# Editing a nanobody against an IS110 family transposase

This site on an IS110 family transposase from Mycobacteriales posed a mixed chemical problem. Acidic and basic side chains lay close together, interspersed with hydrophobic residues and loop backbone, so a binder had to accommodate opposite charges while covering nonpolar surface. All structures and binding outcomes here were computed, not measured.

Target sequence: MALRQRVWIGIDVGKASHHVCVVDDRGKPCWAGKIGNDQRSIESVIDRARETAIELRWAIDLTSPLAALLITTLLAASEQVDVPRIFRSRFG

Starting nanobody: EVQLVESGGGQVETGGSLRLSCQASGSISSLFRIAWFRQRPGKEREFVATILIKTGTITYGSSVKGRFTISRDNAKSTVYLQMNSLKPEDTAVYYCYARGRYYSSWGQGTQVTVSS

Folding the sequences together gives this model.
Amino acid sequence: MALRQRVWIGIDVGKASHHVCVVDDRGKPCWAGKIGNDQRSIESVIDRARETAIELRWAIDLTSPLAALLITTLLAASEQVDVPRIFRSRFG
Amino acid sequence: EVQLVESGGGQVETGGSLRLSCQASGSISSLFRIAWFRQRPGKEREFVATILIKTGTITYGSSVKGRFTISRDNAKSTVYLQMNSLKPEDTAVYYCYARGRYYSSWGQGTQVTVSS
């Protein structure tokens, strides 16, 4: 897999797990997957995303109470978390 | 967090060589990634060369592959970019970048100008 300059990571938040979708600047899928809603699983997906691209843009519904651990973990890693409006155009 | 300072930029003729250095304020051996980026006039910042520290994997931008070499000296906390066979298209501000688990850092940049 070629290293990308930037990818966008959309996350559909769930109670026990989240669905993660990673696309490039043109909206083309790089990979997708399901991760557990636990610290270790979230940190692992951050590592995988960092191997995919240099710059990461995470889109998560910040108002969802189910996203608390996910958001805290991303912010603690100094990740850039964006509003979902951008993701709707990229994830269809 | 690691602070980065670039040096070694300047003016050189087409076909010439330059060596850029990036001095880090702390250990680079525990980082996730170290890299060189550049920003050409009127363009977005683009990666030039990168080392994924965990695996040692090196990746180059397609326009510089075969001409540029990224390396590091962990004992000196220094990252290098050897630039050979320079072209006018390589004219840019070159930035050192470091990604740790909890933060990332950018240098202030060093200008490289390649004249015809």

Numbering runs sequentially along each chain, not by an antibody scheme. At the start, the binder's CDR1 lay against target R50, L3 and I54, its framework met target Q5, R6 and I54, and its CDR3 reached target D47, R50, A77 and S78. Each step edited the binder and was compared with the running best.

## Step 1: F32→Y, L52→V, T59→V

Together, these edits were predicted to be severely damaging. F32 in CDR1 had rested against target R50, while L52 and T59 in CDR2 had grazed target E51 and L3, respectively. The variant could not be placed reliably, and no single edit could be blamed.

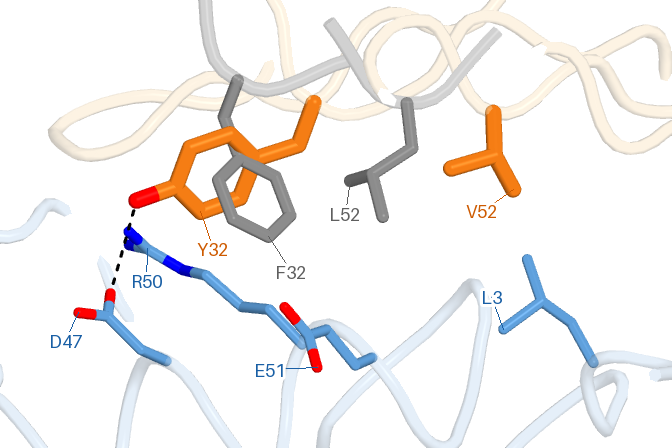
F32→Y and L52→V near target L3, D47, R50 and E51, with old side chains gray, new ones orange and target residues blue. These views use one predicted model apiece and draw its polar contacts as dashes; the discussion ignores those that don't recur across predictions.

## Step 2: Y103→R

Predicted binding fell sharply with Y103→R. This CDR3 tyrosine had only brushed target S78, yet its replacement left no dependable binding arrangement. The position may have needed an aromatic ring or been unsuited to charge.

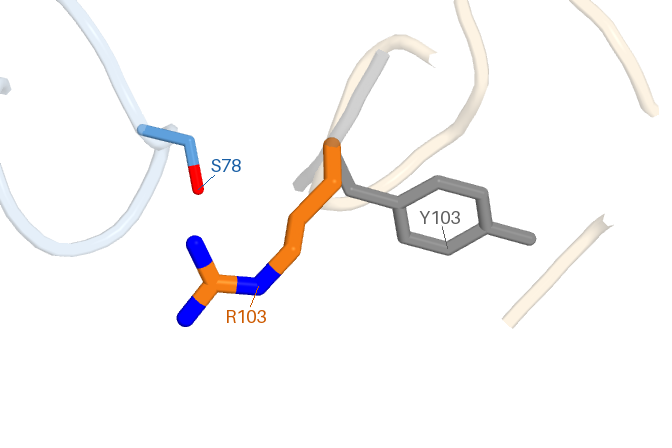
Y103→R near target S78, with the variant laid onto the earlier pose.

## Step 3: Y103→F

Y103→F was predicted to be advantageous and entered the running best. F103 lightly touched target A77 as well as S78, and framework F47 settled against target I54. Keeping the ring while shedding its hydroxyl may have seated the binder better.

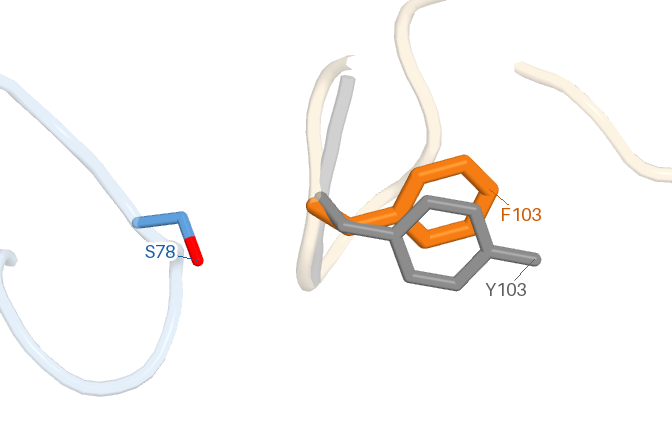
Y103→F beside target S78.

## Step 4: S104→R

The predicted effect of S104→R was positive, and it was carried forward. The CDR3 serine had made no lasting target contact, whereas arginine hydrogen-bonded to the backbone of target S78. Binder R99 also bonded to that backbone as binder Y102 let go, and framework F37 gained contact with target Q5 and E55. Arginine's reach plausibly helped secure this loop.

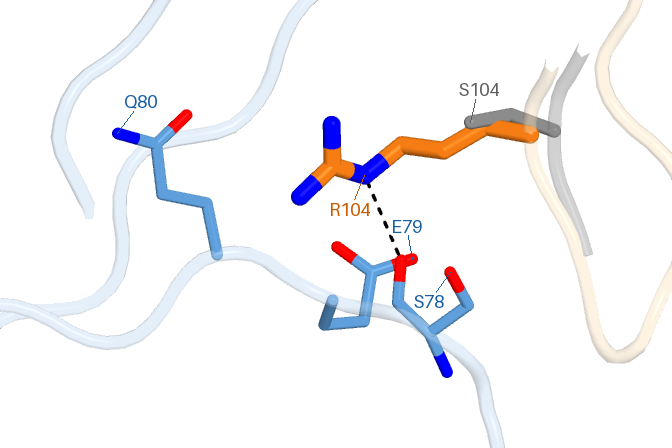
S104→R near target S78, E79 and Q80.

## Step 5: F32→L, G100→K, Y102→D

This combination greatly reduced predicted binding. F32 had lain against target R50 and E51, but leucine only skimmed R50, and binder R33 lost its hydrogen bond to that residue's backbone. In CDR3, K100 stayed marginally in touch with target R50, and D102 with target A76, A77 and S78. Lost rings or added charges could have been responsible.

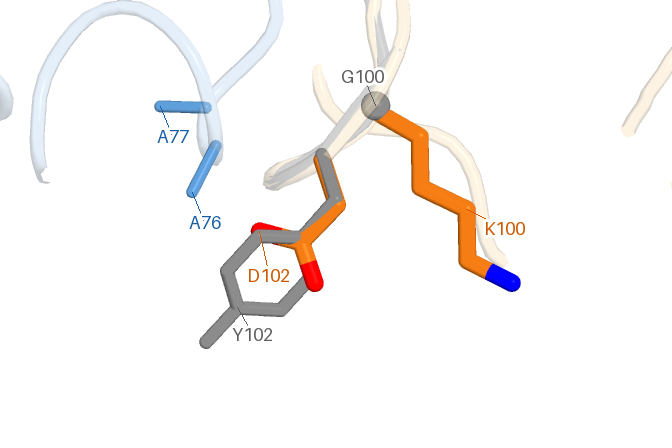
Y102→D and G100→K, with target A76 and A77.

## Step 6: F32→Y

Alone, F32→Y left predicted binding essentially unchanged and was not kept. Tyrosine still covered target R50, though packing against target E51 and binder R33's backbone hydrogen bond to R50 disappeared. Either ring apparently suited the arginine, whose flat, charged end commonly associates with aromatics.

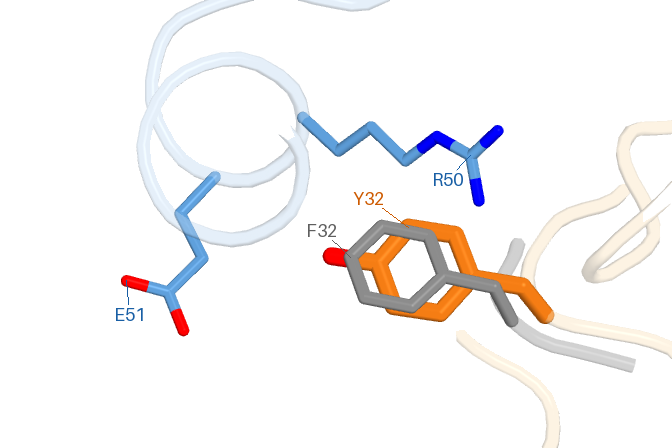
F32→Y beside target R50 and E51.

## Step 7: F32→Y, G100→A, R101→W

Predicted binding improved with these edits, and all joined the running best. In CDR3, R101 had formed a salt bridge with target D47 but sat near the like-charged target R50. Tryptophan instead spread across the target helix at E43, I46, D47 and R50, preserving the backbone hydrogen bond to R50. Y32 behaved as in step 6, and A100 remained peripheral. Added packing or relieved repulsion might have helped, but no edit's contribution was isolated.

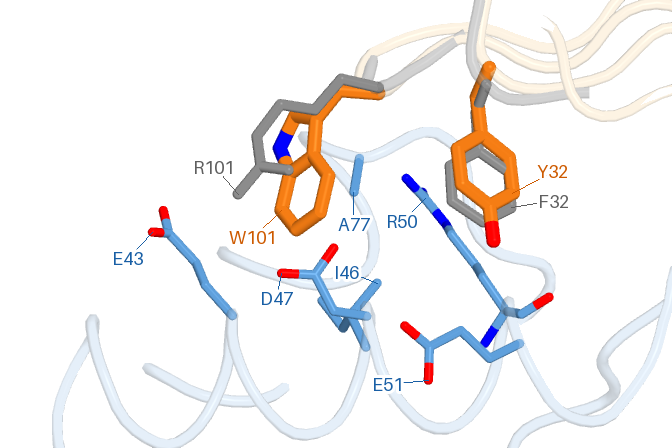
R101→W and F32→Y among target E43, I46, D47, R50, E51 and A77.

## Step 8: R104→N

R104→N was predicted to be damaging. Asparagine retained the hydrogen bond to target S78's backbone, and binder Y102 regained its own, so the contacts did not explain the decline. Arginine's length or charge may have mattered beyond that bond.

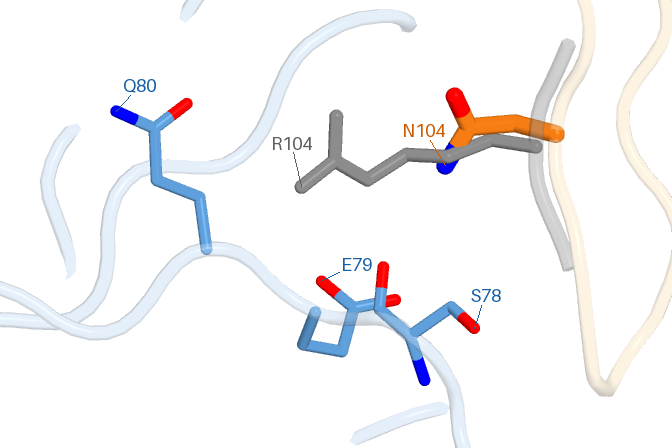
R104→N near target S78, E79 and Q80.

## Step 9: Y32→R

For Y32→R, the predicted effect was negative. Arginine formed salt bridges with target D47 and E51, but tyrosine's packing against target R50 vanished, as did binder W101's. Exposed salt bridges compete with water and perhaps could not compensate for disturbing the surroundings of R50.

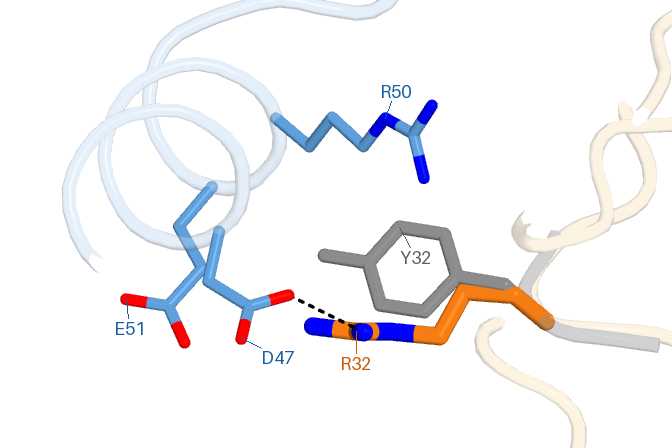
Y32→R near target D47, R50 and E51.

## Step 10: W101→N

W101→N was predicted to be tolerated, with no clear change, so tryptophan stayed. Asparagine gave up the packing along target E43, I46, D47 and R50 but kept the backbone hydrogen bond to R50. This suggested that step 7's gain owed less to the large ring than to removing a positive charge or to the accompanying edits.

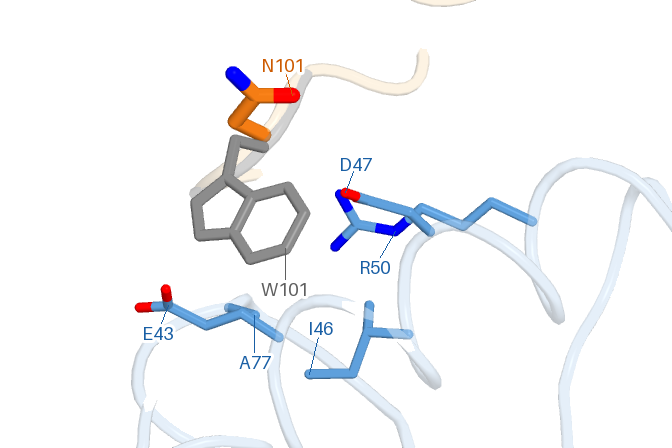
W101→N near target E43, I46, D47, R50 and A77.

## Step 11: W101→G, Y102→D, R104→K

These CDR3 edits reduced predicted binding drastically. The binder adopted a different pose, in which G101 had left the target helix and merely grazed target S78. D102 brushed target S78 and Q80, while K104 paired with target E55 instead of bonding to S78. The individual effects could not be separated.

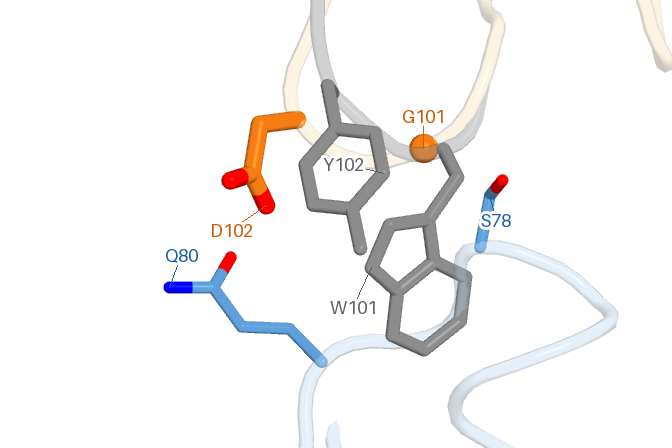
W101→G and Y102→D near target S78 and Q80, with the old binder laid onto the new pose.

## Step 12: T50→S, Y97→S, Y102→M

The predicted effect of this set was strongly negative. Binder T50 in CDR2 and Y97 in CDR3 had both pressed against target I54, and Y102 had skirted target A76, A77 and S78. No trustworthy pose emerged. Small serines may have uncovered the hydrophobic I54, although losing Y102 could also have contributed.

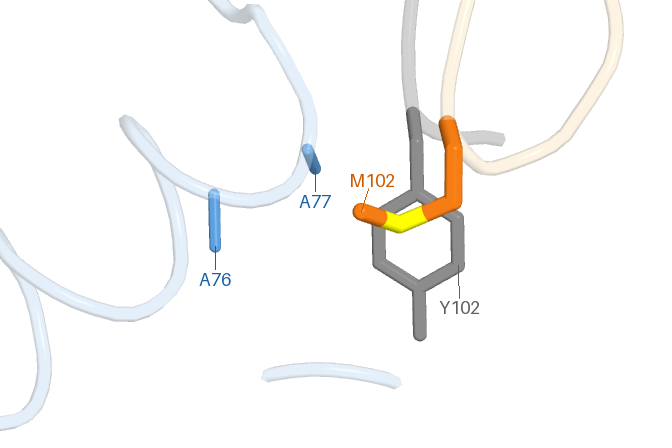
Y102→M near target A76 and A77.

## Step 13: R99→T

R99→T alone was predicted to be highly damaging. This CDR3 arginine had lain against target R50, hydrogen-bonded to the backbone of target A77 and S78, and formed a salt bridge with target E79. The shorter threonine made no steady contact, and binder Y102's renewed bond to S78 did not compensate. Arginine's network evidently outweighed any repulsion from R50.

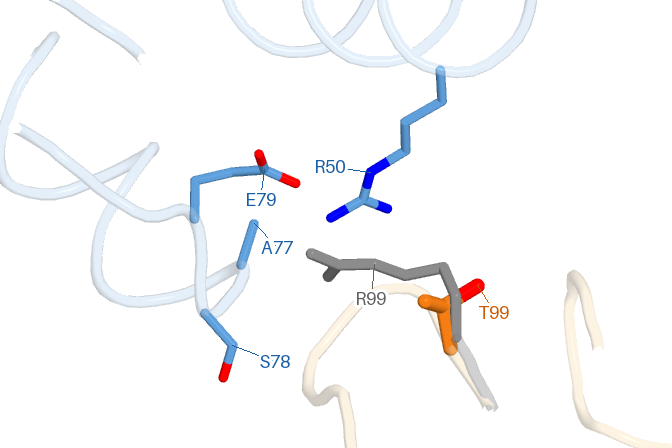
R99→T among target R50, A77, S78 and E79.

## Step 14: T59→L, R99→T, Y102→Q

Predicted binding dropped steeply with this trio. The edits replaced T59, which had rested on target L3, along with the networked R99 and the lightly touching Y102, and left the pose uncertain. Because R99→T was costly alone, little could be inferred about the others.

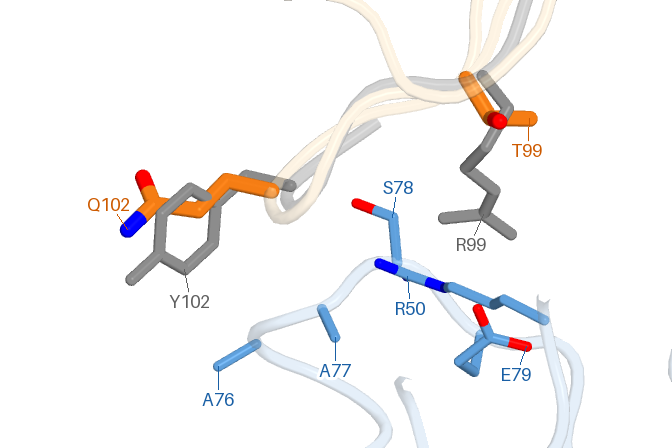
R99→T and Y102→Q near target R50, A76, A77, S78 and E79.

## Step 15: Y102→G

Y102→G brought a large reduction in predicted binding. Although tyrosine had hardly touched target A76, A77 and S78, its removal had distant effects: binder R33 lost its packing against target I54, and binder F37 against target Q5 and E55. Glycine's backbone bonded to target S78 and binder W101 met target A77, without making up the loss. Tyrosine may have shaped CDR3 in a way flexible glycine could not.

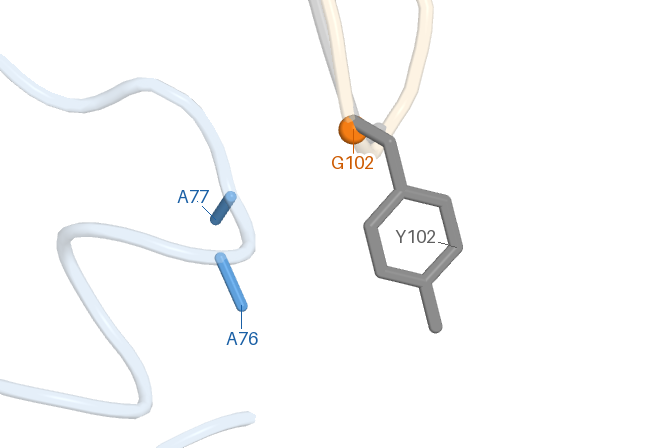
Y102→G near target A76 and A77.

## Step 16: R104→G

R104→G was predicted to be very damaging. It removed the side chain that had bonded to target S78's backbone, and the complex could no longer be modelled with confidence. Lost reach and added flexibility were both plausible causes.

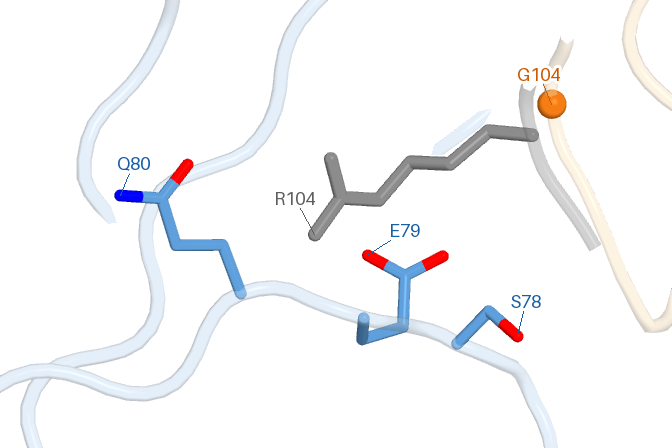
R104→G near target S78, E79 and Q80.

## Step 17: T50→S, T59→P, R104→K

Combined, these edits had a strongly negative predicted effect. Binder S50 and P59 lost hold of target I54 and L3, and K104 only brushed target S78. Framework F37 lost its packing against target Q5 and E55, and framework R45 its salt bridge to E55. New contacts from binder R33 to target R50, and binder Y102 to target A76 and S78, did not offset this. Lysine's own effect remained unresolved.

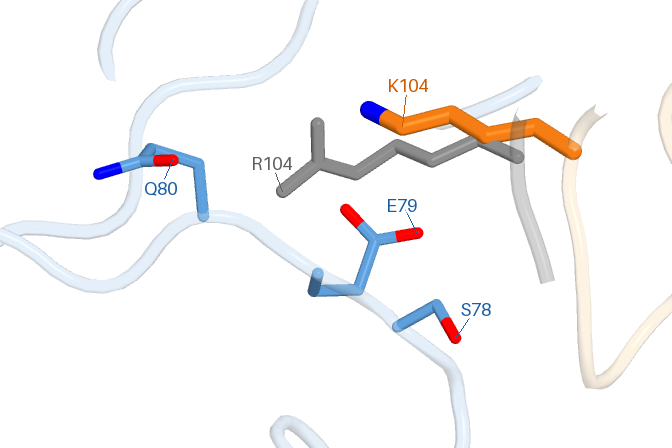
R104→K near target S78, E79 and Q80.

## The resulting design

The overall best came from step 7 and carried F32→Y, G100→A, R101→W, Y103→F and S104→R. Its interface was confidently modelled, and its predicted binding was greatly improved over the start.

Final nanobody: EVQLVESGGGQVETGGSLRLSCQASGSISSLYRIAWFRQRPGKEREFVATILIKTGTITYGSSVKGRFTISRDNAKSTVYLQMNSLKPEDTAVYYCYARAWYFRSWGQGTQVTVSS

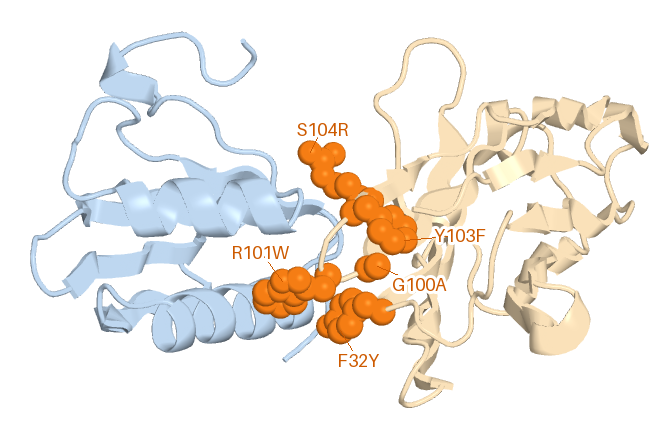
The final complex, with the target pale blue, the binder pale orange and side chains differing from the start as orange spheres.

## What this target wants from a binder

The predictions favored arginines at binder positions 99 and 104, whose long side chains bonded to the target's A77–S78 backbone, with R99 also pairing with target E79. Beside target R50, they favored an aromatic at binder 32 and an uncharged residue at 101, where tryptophan and asparagine performed similarly. Phenylalanine was preferred at binder 103 and tyrosine at 102, despite their slight direct contact.

The best model also covered target I54 with binder R33, F37, F47, T50 and Y97, and target L3 with binder R33 and T59, while framework E44 and R45 paired with target R6 and E55. None of these binder positions was tested alone.

The predictions argued against glycine at binder 102 or 104, arginine at 32 or 103, shortening R99 or R104, and trading established packing for new salt bridges.